The target is an ACT domain-containing protein from Nevskiales, possibly one domain of a longer chain. The binder, a nanobody, is modelled against a largely helical site bordered by loops.

Target sequence: MSASTLVVYVLEADDRAGVMHAIAAVFAHRGLSMHSLLADTGRKPSRILVSFDGTERQQKLVQQVLTRLHHVQSVRVLRTDSPELRAIAVGRMCGPLPQLAEVIAQTQGDAVMLSGRYRDVEAAVSELESRGLIAEVARSLVAL

Starting nanobody: EVQLVESGGGLVQAGGSLRLSCVASGITVRNAFLAWYRQPPGNERDWVATIVLEYIFYADSVKGRFTVSRDNAKNTLYLQMNSLEPEDTATYYCWDFASDIWGQGTLVTVSS

Modelled complex:
Amino acid sequence: MSASTLVVYVLEADDRAGVMHAIAAVFAHRGLSMHSLLADTGRKPSRILVSFDGTERQQKLVQQVLTRLHHVQSVRVLRTDSPELRAIAVGRMCGPLPQLAEVIAQTQGDAVMLSGRYRDVEAAVSELESRGLIAEVARSLVAL
Amino acid sequence: EVQLVESGGGLVQAGGSLRLSCVASGITVRNAFLAWYRQPPGNERDWVATIVLEYIFYADSVKGRFTVSRDNAKNTLYLQMNSLEPEDTATYYCWDFASDIWGQGTLVTVSS
Repeated sequence: MSASTLVVYVLEADDRAGVMHAIAAVFAHRGLSMHSLLADTGRKPSRILVSFDGTERQQKLVQQVLTRLHHVQSVRVLRTDSPELRAIAVGRMCGPLPQLAEVIAQTQGDAVMLSGRYRDVEAAVSELESRGLIAEVARSLVAL
Repeated sequence: EVQLVESGGGLVQAGGSLRLSCVASGITVRNAFLAWYRQPPGNERDWVATIVLEYIFYADSVKGRFTVSRDNAKNTLYLQMNSLEPEDTATYYCWDFASDIWGQGTLVTVSS
């Protein structure tokens, strides 16, 4: 079996009846699920981000299927090392933060927000967690 | 454990038709995310068609000529191939998305 990796599909779609149902249906089967789905239907066209952890073959088929959905105008695929894939992480500080060179860190009270490239934000969160310096981390993805 | 068994391949003249079957066990075809692929001699496997729930998708090269269907009572996926061309010559495989399991394939040869 091939190794499984995370990708993010960036869809641009018309905000029409059934488009979200069709997107969700691609992932609605046993043993598989989306890691996340984020939709901005206030924009025109609507933008939908779907993160999926699968083998390269699974990822390619999902891309082919999503591209063919009615009312889907375009599909981009972003890998975790793409500079277009950005992340925001918010957590509770459990001690003084070290200098974090690759991310922007902003604090308010005992909360910290880390932002930057997905890969850099995840590396920063992982380091802080391993040192017990952050807890209760919530994350979101942004695609440029 | 998922098993997929293809059948129905053979030799057919250009313009002819064939119906391929993929009998599944270890999954329920009604709910499965299934695809047909084909491997022409000396080439890589190419995607042909996919069925997931009520949605069916086709590669551009076969759209309008091939039809996917399923028989839930027989737990079987079908590929009806019409207006066959020599370029359709390949071993046809059924593939289960979730398990990443392939059938052993069934050879289709289209003579001109």

Residues are numbered sequentially along each chain, not by an antibody scheme. Every structure and every effect on binding here is computed rather than measured. Each design mutates the template, meaning the best nanobody so far, and is compared with it.

## Design 1: position 55

Methionine goes in place of Tyr55, a CDR2 residue that hydrogen-bonds to the target's His21 and lies against His21, Ala22 and Ala25. What happens to predicted engagement?

It probably strengthens, and this becomes the template. Met55 keeps only the Ala25 contact, so the hydrogen bond appears dispensable. A flexible, nonpolar chain may suit this alanine-rich surface better.

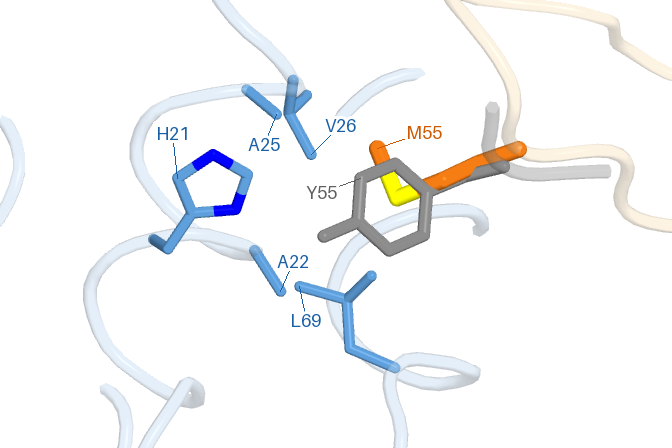
Methionine (orange) in place of Tyr55 (gray), with the target's His21, Ala22 and Ala25 in blue. In every panel, a dashed line is a polar contact in that particular model; the text goes by what most predictions agree on, which may be fewer bonds.

## Design 2: position 57

CDR2's Phe57 rests on the target's Val65, Arg68 and Leu69. What is the verdict on tyrosine in its place?

Very unfavourable: predicted binding is far weaker, and the template stays. No reliable pose emerges. The added hydroxyl may be hard to accommodate with the loop as it stands.

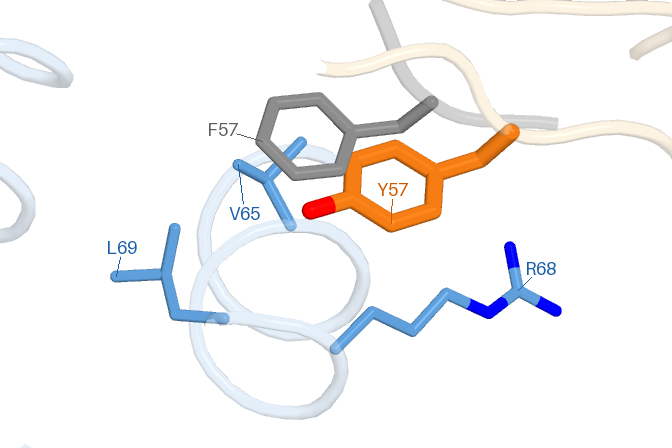
Tyrosine in place of Phe57, near the target's Val65, Arg68 and Leu69.

## Design 3: position 50

Thr50, in CDR2, only grazes the target's Leu61 and Val65. Does isoleucine in its place make the binder stickier?

No, it is predicted to be about equally sticky, and Thr50 stays. Ile50 packs against both residues and Met55 reaches the target's Leu69, but the extra nonpolar contact brings no evident benefit.

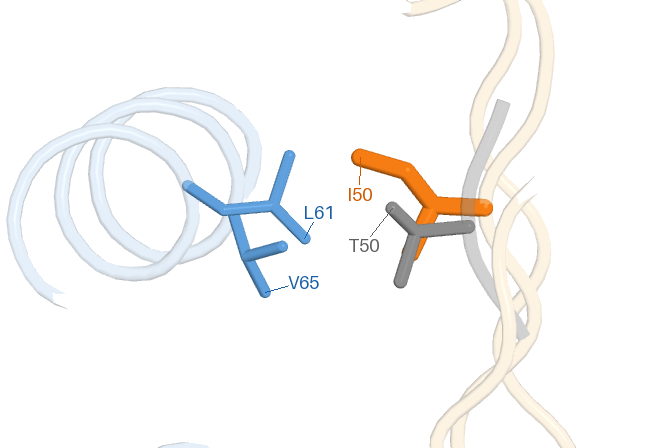
Isoleucine in place of Thr50, beside the target's Leu61 and Val65.

## Design 4: position 97

Tryptophan goes in place of CDR3's Phe97, which nestles against the target's Phe52, Gln58 and Val62 and makes a backbone hydrogen bond with Gln58. Does binding drop?

Yes, it is predicted to drop steeply, so Phe97 stays. The complex cannot be modelled with confidence. The larger ring system is probably too bulky for this pocket.

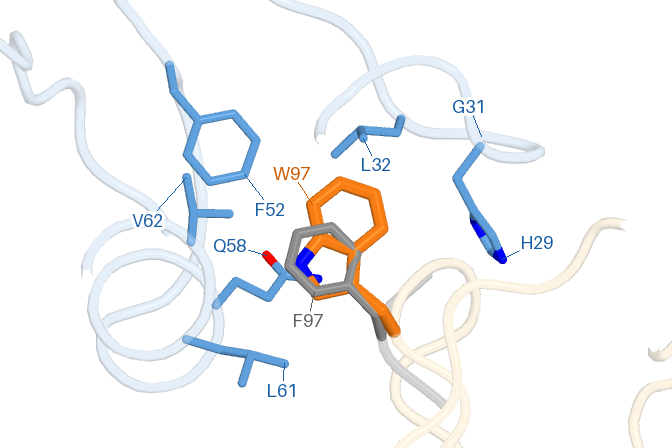
Tryptophan in place of Phe97, among the target's Phe52, Gln58 and Val62.

## Design 5: positions 95 and 97

CDR3 takes lysine in place of Trp95, which lies along the target's Arg57, Gln58 and Leu61, and alanine in place of Phe97, from the neighbouring pocket. Is the pair affinity-enhancing, affinity-reducing or neutral?

Strongly affinity-reducing, by prediction, and both are discarded. The binder's placement becomes uncertain. Losing both rings and putting positive charge near the target's Arg57 could each hurt, but this design cannot separate them.

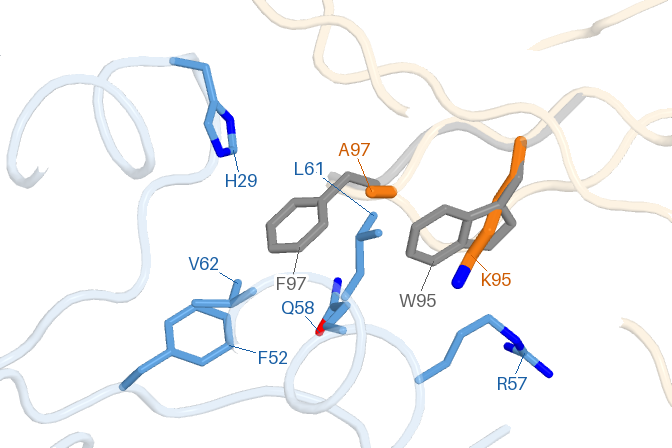
Lysine in place of Trp95 and alanine in place of Phe97, laid onto the template's pose near the target's Phe52, Arg57 and Leu61.

## Design 6: position 31

Tyrosine goes in place of CDR1's Asn31, which just brushes the target's His29. How does engagement respond?

It probably does not change, and Asn31 is kept. Tyr31 makes a backbone hydrogen bond with His29, but its ring finds nothing to pack against, suggesting a peripheral position.

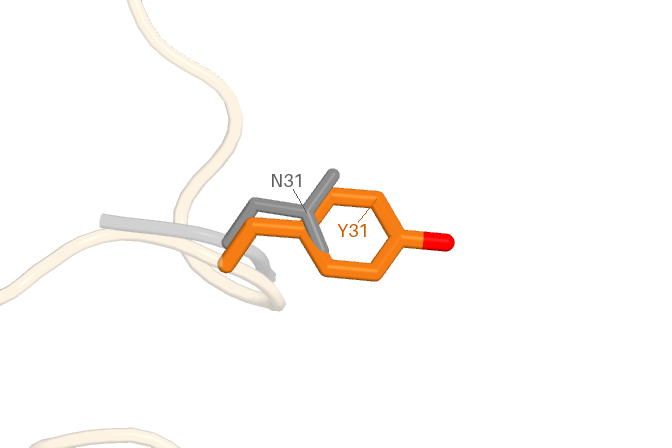
Tyrosine in place of Asn31, with no target residue close enough to draw.

## Design 7: position 50

What is the verdict on asparagine in place of Thr50, which lightly touches the target's Leu61 and Val65?

Very unfavourable, with far weaker computed binding, so the template stands. No dependable pose is found. Threonine and isoleucine both branch near the backbone and carry methyl groups, whereas a polar amide may sit poorly against this nonpolar patch.

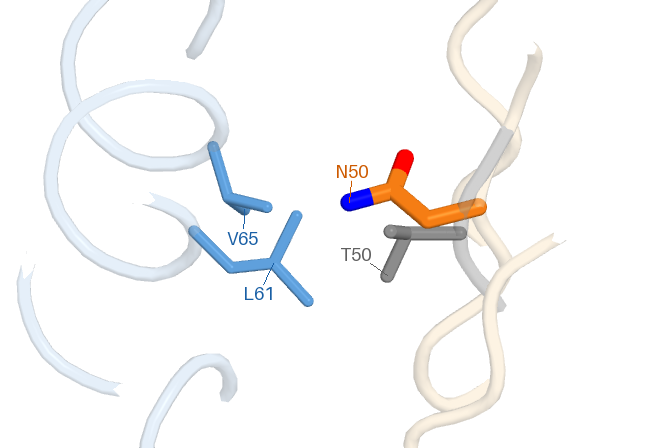
Asparagine in place of Thr50, beside the target's Leu61 and Val65.

## Design 8: position 55

Met55 leans on the target's Ala25. Does isoleucine in its place make the binder stickier?

No, it is predicted to be less sticky, and methionine stays. The pose is uncertain. Being nonpolar seems insufficient here, and methionine's unbranched reach may be what matters.

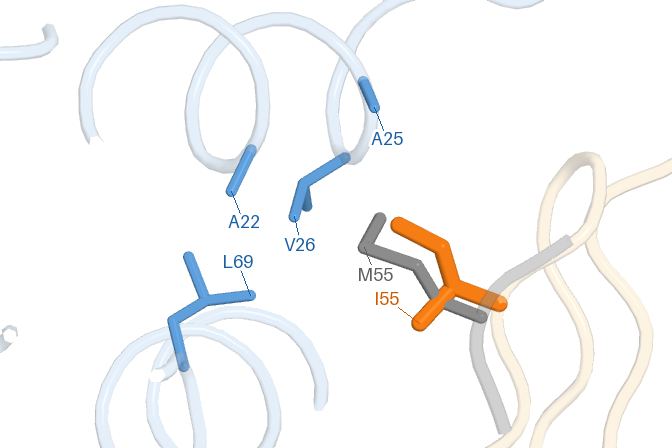
Isoleucine in place of Met55, near the target's Ala22, Ala25 and Leu69.

## Design 9: position 95

Alanine alone goes in place of Trp95, which covers the target's Arg57, Gln58 and Leu61. Does binding drop?

Yes, predicted binding falls sharply, and Trp95 stays. No convincing complex forms in the model. With Phe97 intact, this isolates the tryptophan, whose broad face probably supplies packing that a methyl group cannot.

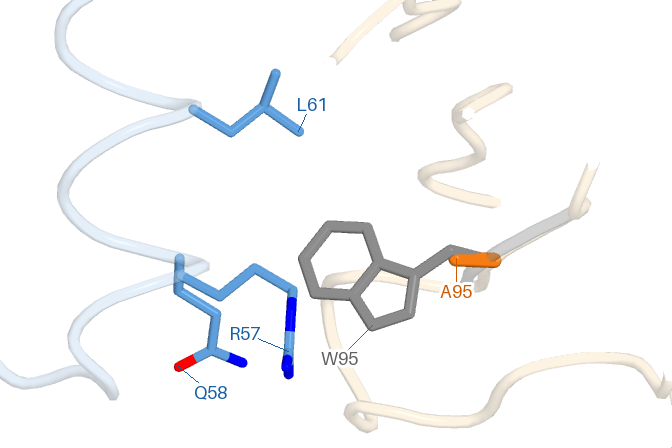
Alanine in place of Trp95, laid onto the template's pose by the target's Arg57, Gln58 and Leu61.

## Design 10: position 58

CDR2's Tyr58 makes only glancing contact with the target's Arg68. Is methionine in its place affinity-enhancing, affinity-reducing or neutral?

Affinity-reducing, as modelled, so Tyr58 remains. Met58 grazes Arg68 just as lightly, and the contacts do not explain the loss.

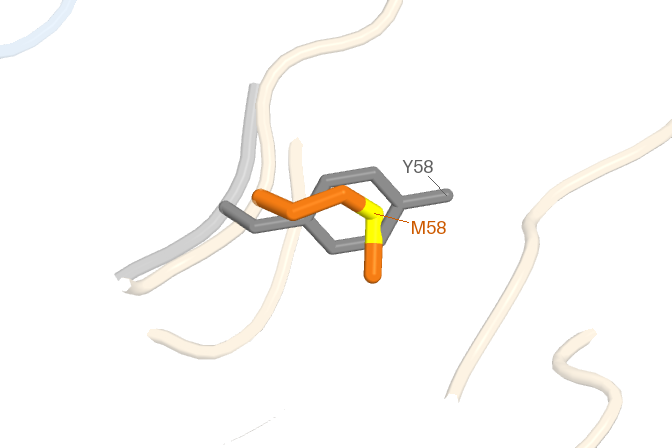
Methionine in place of Tyr58, with no target residue near enough to show.

## Design 11: position 98

Aspartate goes in place of CDR3's Ala98, which skims the target's His29, Arg30 and Gln58. What follows for engagement?

It probably strengthens, and this becomes the template. Asp98 hydrogen-bonds to His29 and lies against Arg30, forming a salt bridge with it. A small acidic side chain seems to complement this basic loop.

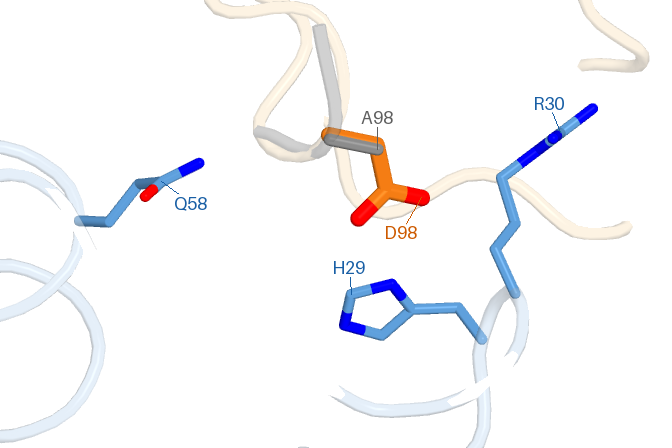
Aspartate in place of Ala98, by the target's His29, Arg30 and Gln58.

## Design 12: positions 53 and 98

Valine goes in place of CDR2's Leu53, which rests on the target's Ala25, and tryptophan in place of Asp98, the partner of the target's His29 and Arg30. What is the verdict?

Very unfavourable: expected binding is much weaker, and neither is kept. Val53 hardly reaches Ala25. Trp98 trades the polar bonds for packing on the target's Phe27, His29 and Phe52. The binder's Met55 gains the target's Leu69, but Phe33 and Phe97 lose His29, and Thr50 loses Leu61. Tryptophan may be crowding the interface, though neither mutation is isolated.

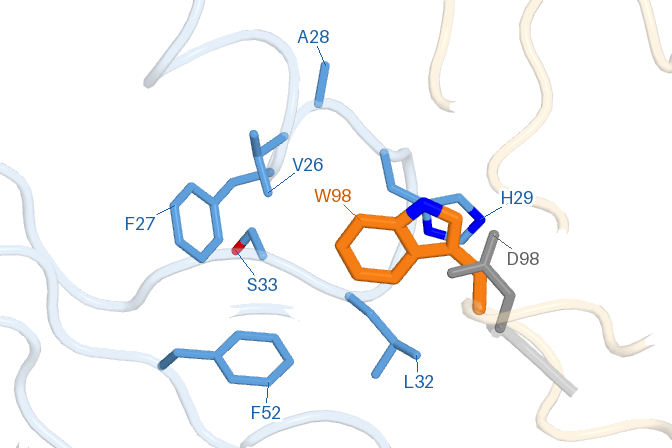
Tryptophan in place of Asp98, near the target's Phe27, His29 and Phe52.

## Design 13: position 98

Does tyrosine in place of Asp98, which bonds to the target's His29 and Arg30, make the binder stickier?

No, it is predicted to be far less sticky, so Asp98 stays. Tyr98 lies against His29 without the hydrogen bond or salt bridge. This loop apparently prefers charge to aromatic bulk.

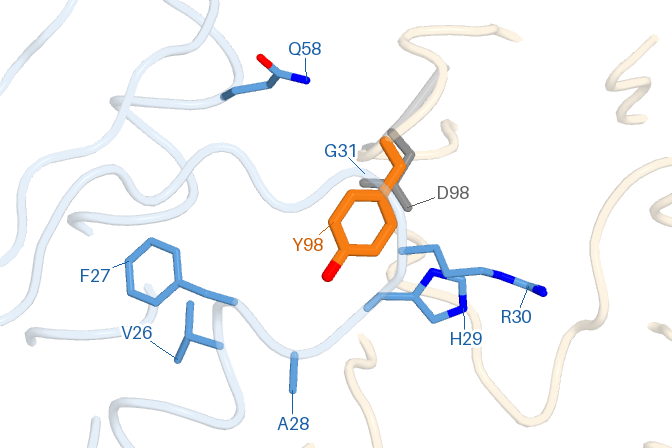
Tyrosine in place of Asp98, beside the target's His29 and Arg30.

## Design 14: positions 56 and 57

CDR2 takes proline in place of Ile56, which has no lasting target contact, and tyrosine in place of Phe57, which sits on the target's Val65, Arg68 and Leu69. Does binding drop?

No, it is predicted to climb, and this becomes the template. Pro56 stays clear of the target, and Tyr57 keeps phenylalanine's partners. Thr50 loses the target's Leu61, and Met55 loses Ala25, so contacts do not explain the gain. Proline may shape the loop to accommodate the tyrosine that fared badly alone. However, proline is untested by itself, and Asp98 is now present too.

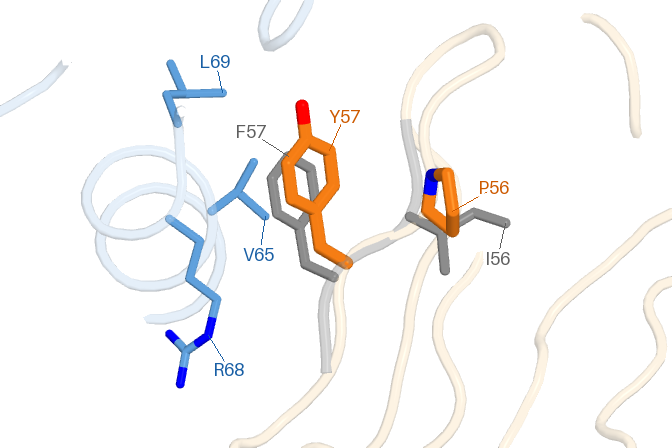
Proline in place of Ile56 and tyrosine in place of Phe57, near the target's Val65, Arg68 and Leu69.

## Design 15: position 53

Leu53 touches the target's Ala25. Is glycine in its place affinity-enhancing, affinity-reducing or neutral?

Neutral, by prediction, and Leu53 is retained. Gly53 makes no persistent contact, so this packing seems expendable. That points to Trp98 as the likelier cause of the loss in design 12.

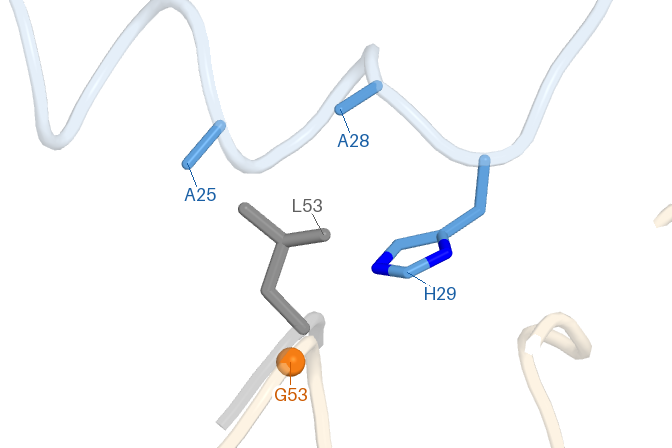
Glycine in place of Leu53, near the target's Ala25, Ala28 and His29.

## Design 16: positions 33 and 57

Glutamine goes in place of CDR1's Phe33, which lies on the target's His29 and Leu61, and arginine in place of Tyr57, which meets the target's Val65, Arg68 and Leu69. What happens to engagement?

It probably becomes far weaker, and the template stands. The model settles on no trustworthy pose. Lost aromatic packing and repulsion from the target's Arg68 are plausible causes, but neither mutation can be blamed individually.

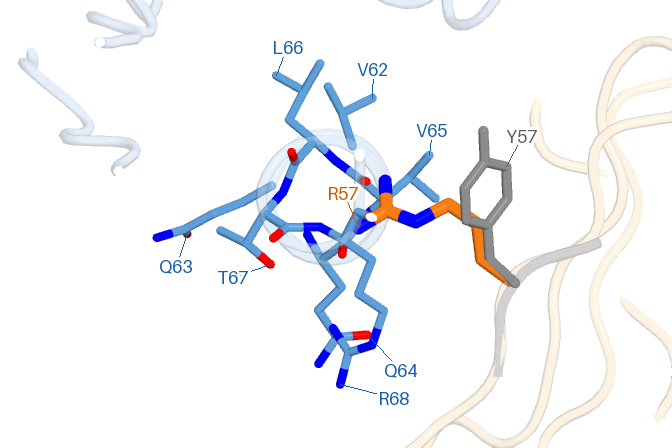
Arginine in place of Tyr57, laid onto the template's pose near the target's Val65 and Arg68.

## What this target wants

The best overall is design 14, carrying Met55, Pro56, Tyr57 and Asp98. It is predicted to bind far better than the starting nanobody, with moderate confidence in the modelled interface.

Final nanobody: EVQLVESGGGLVQAGGSLRLSCVASGITVRNAFLAWYRQPPGNERDWVATIVLEMPYYADSVKGRFTVSRDNAKNTLYLQMNSLEPEDTATYYCWDFDSDIWGQGTLVTVSS

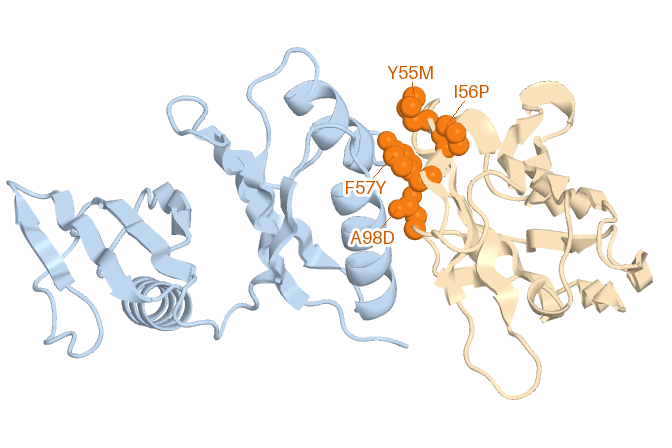
The final complex, with the target pale blue, the binder pale orange and the mutated side chains as orange spheres.

The predictions favor an aromatic core against the target's helices. The binder's Trp95 covers the target's Arg57, Gln58 and Leu61, Phe97 fills the pocket by Phe52 and Val62, and Tyr57, here paired with Pro56, lies on Val65, Arg68 and Leu69. The binder's Phe33, Trp47 and Trp102 add packing, though none is tested alone.

Around that core, they favor acidic side chains facing basic ones. Asp98 holds the target's His29, although its salt bridge to Arg30 is absent from the final model. The binder's Asp60 and Asp100, both untested, pair with the target's Arg68 and Arg57 respectively.

Elsewhere in the binder, the predictions favor methionine at 55, tyrosine at 58 and threonine or isoleucine at 50, while 31 and 53 look tolerant. They argue against shrinking Trp95, enlarging Phe97, and placing an aromatic at 98, asparagine at 50, isoleucine at 55 or, on its own, tyrosine at 57.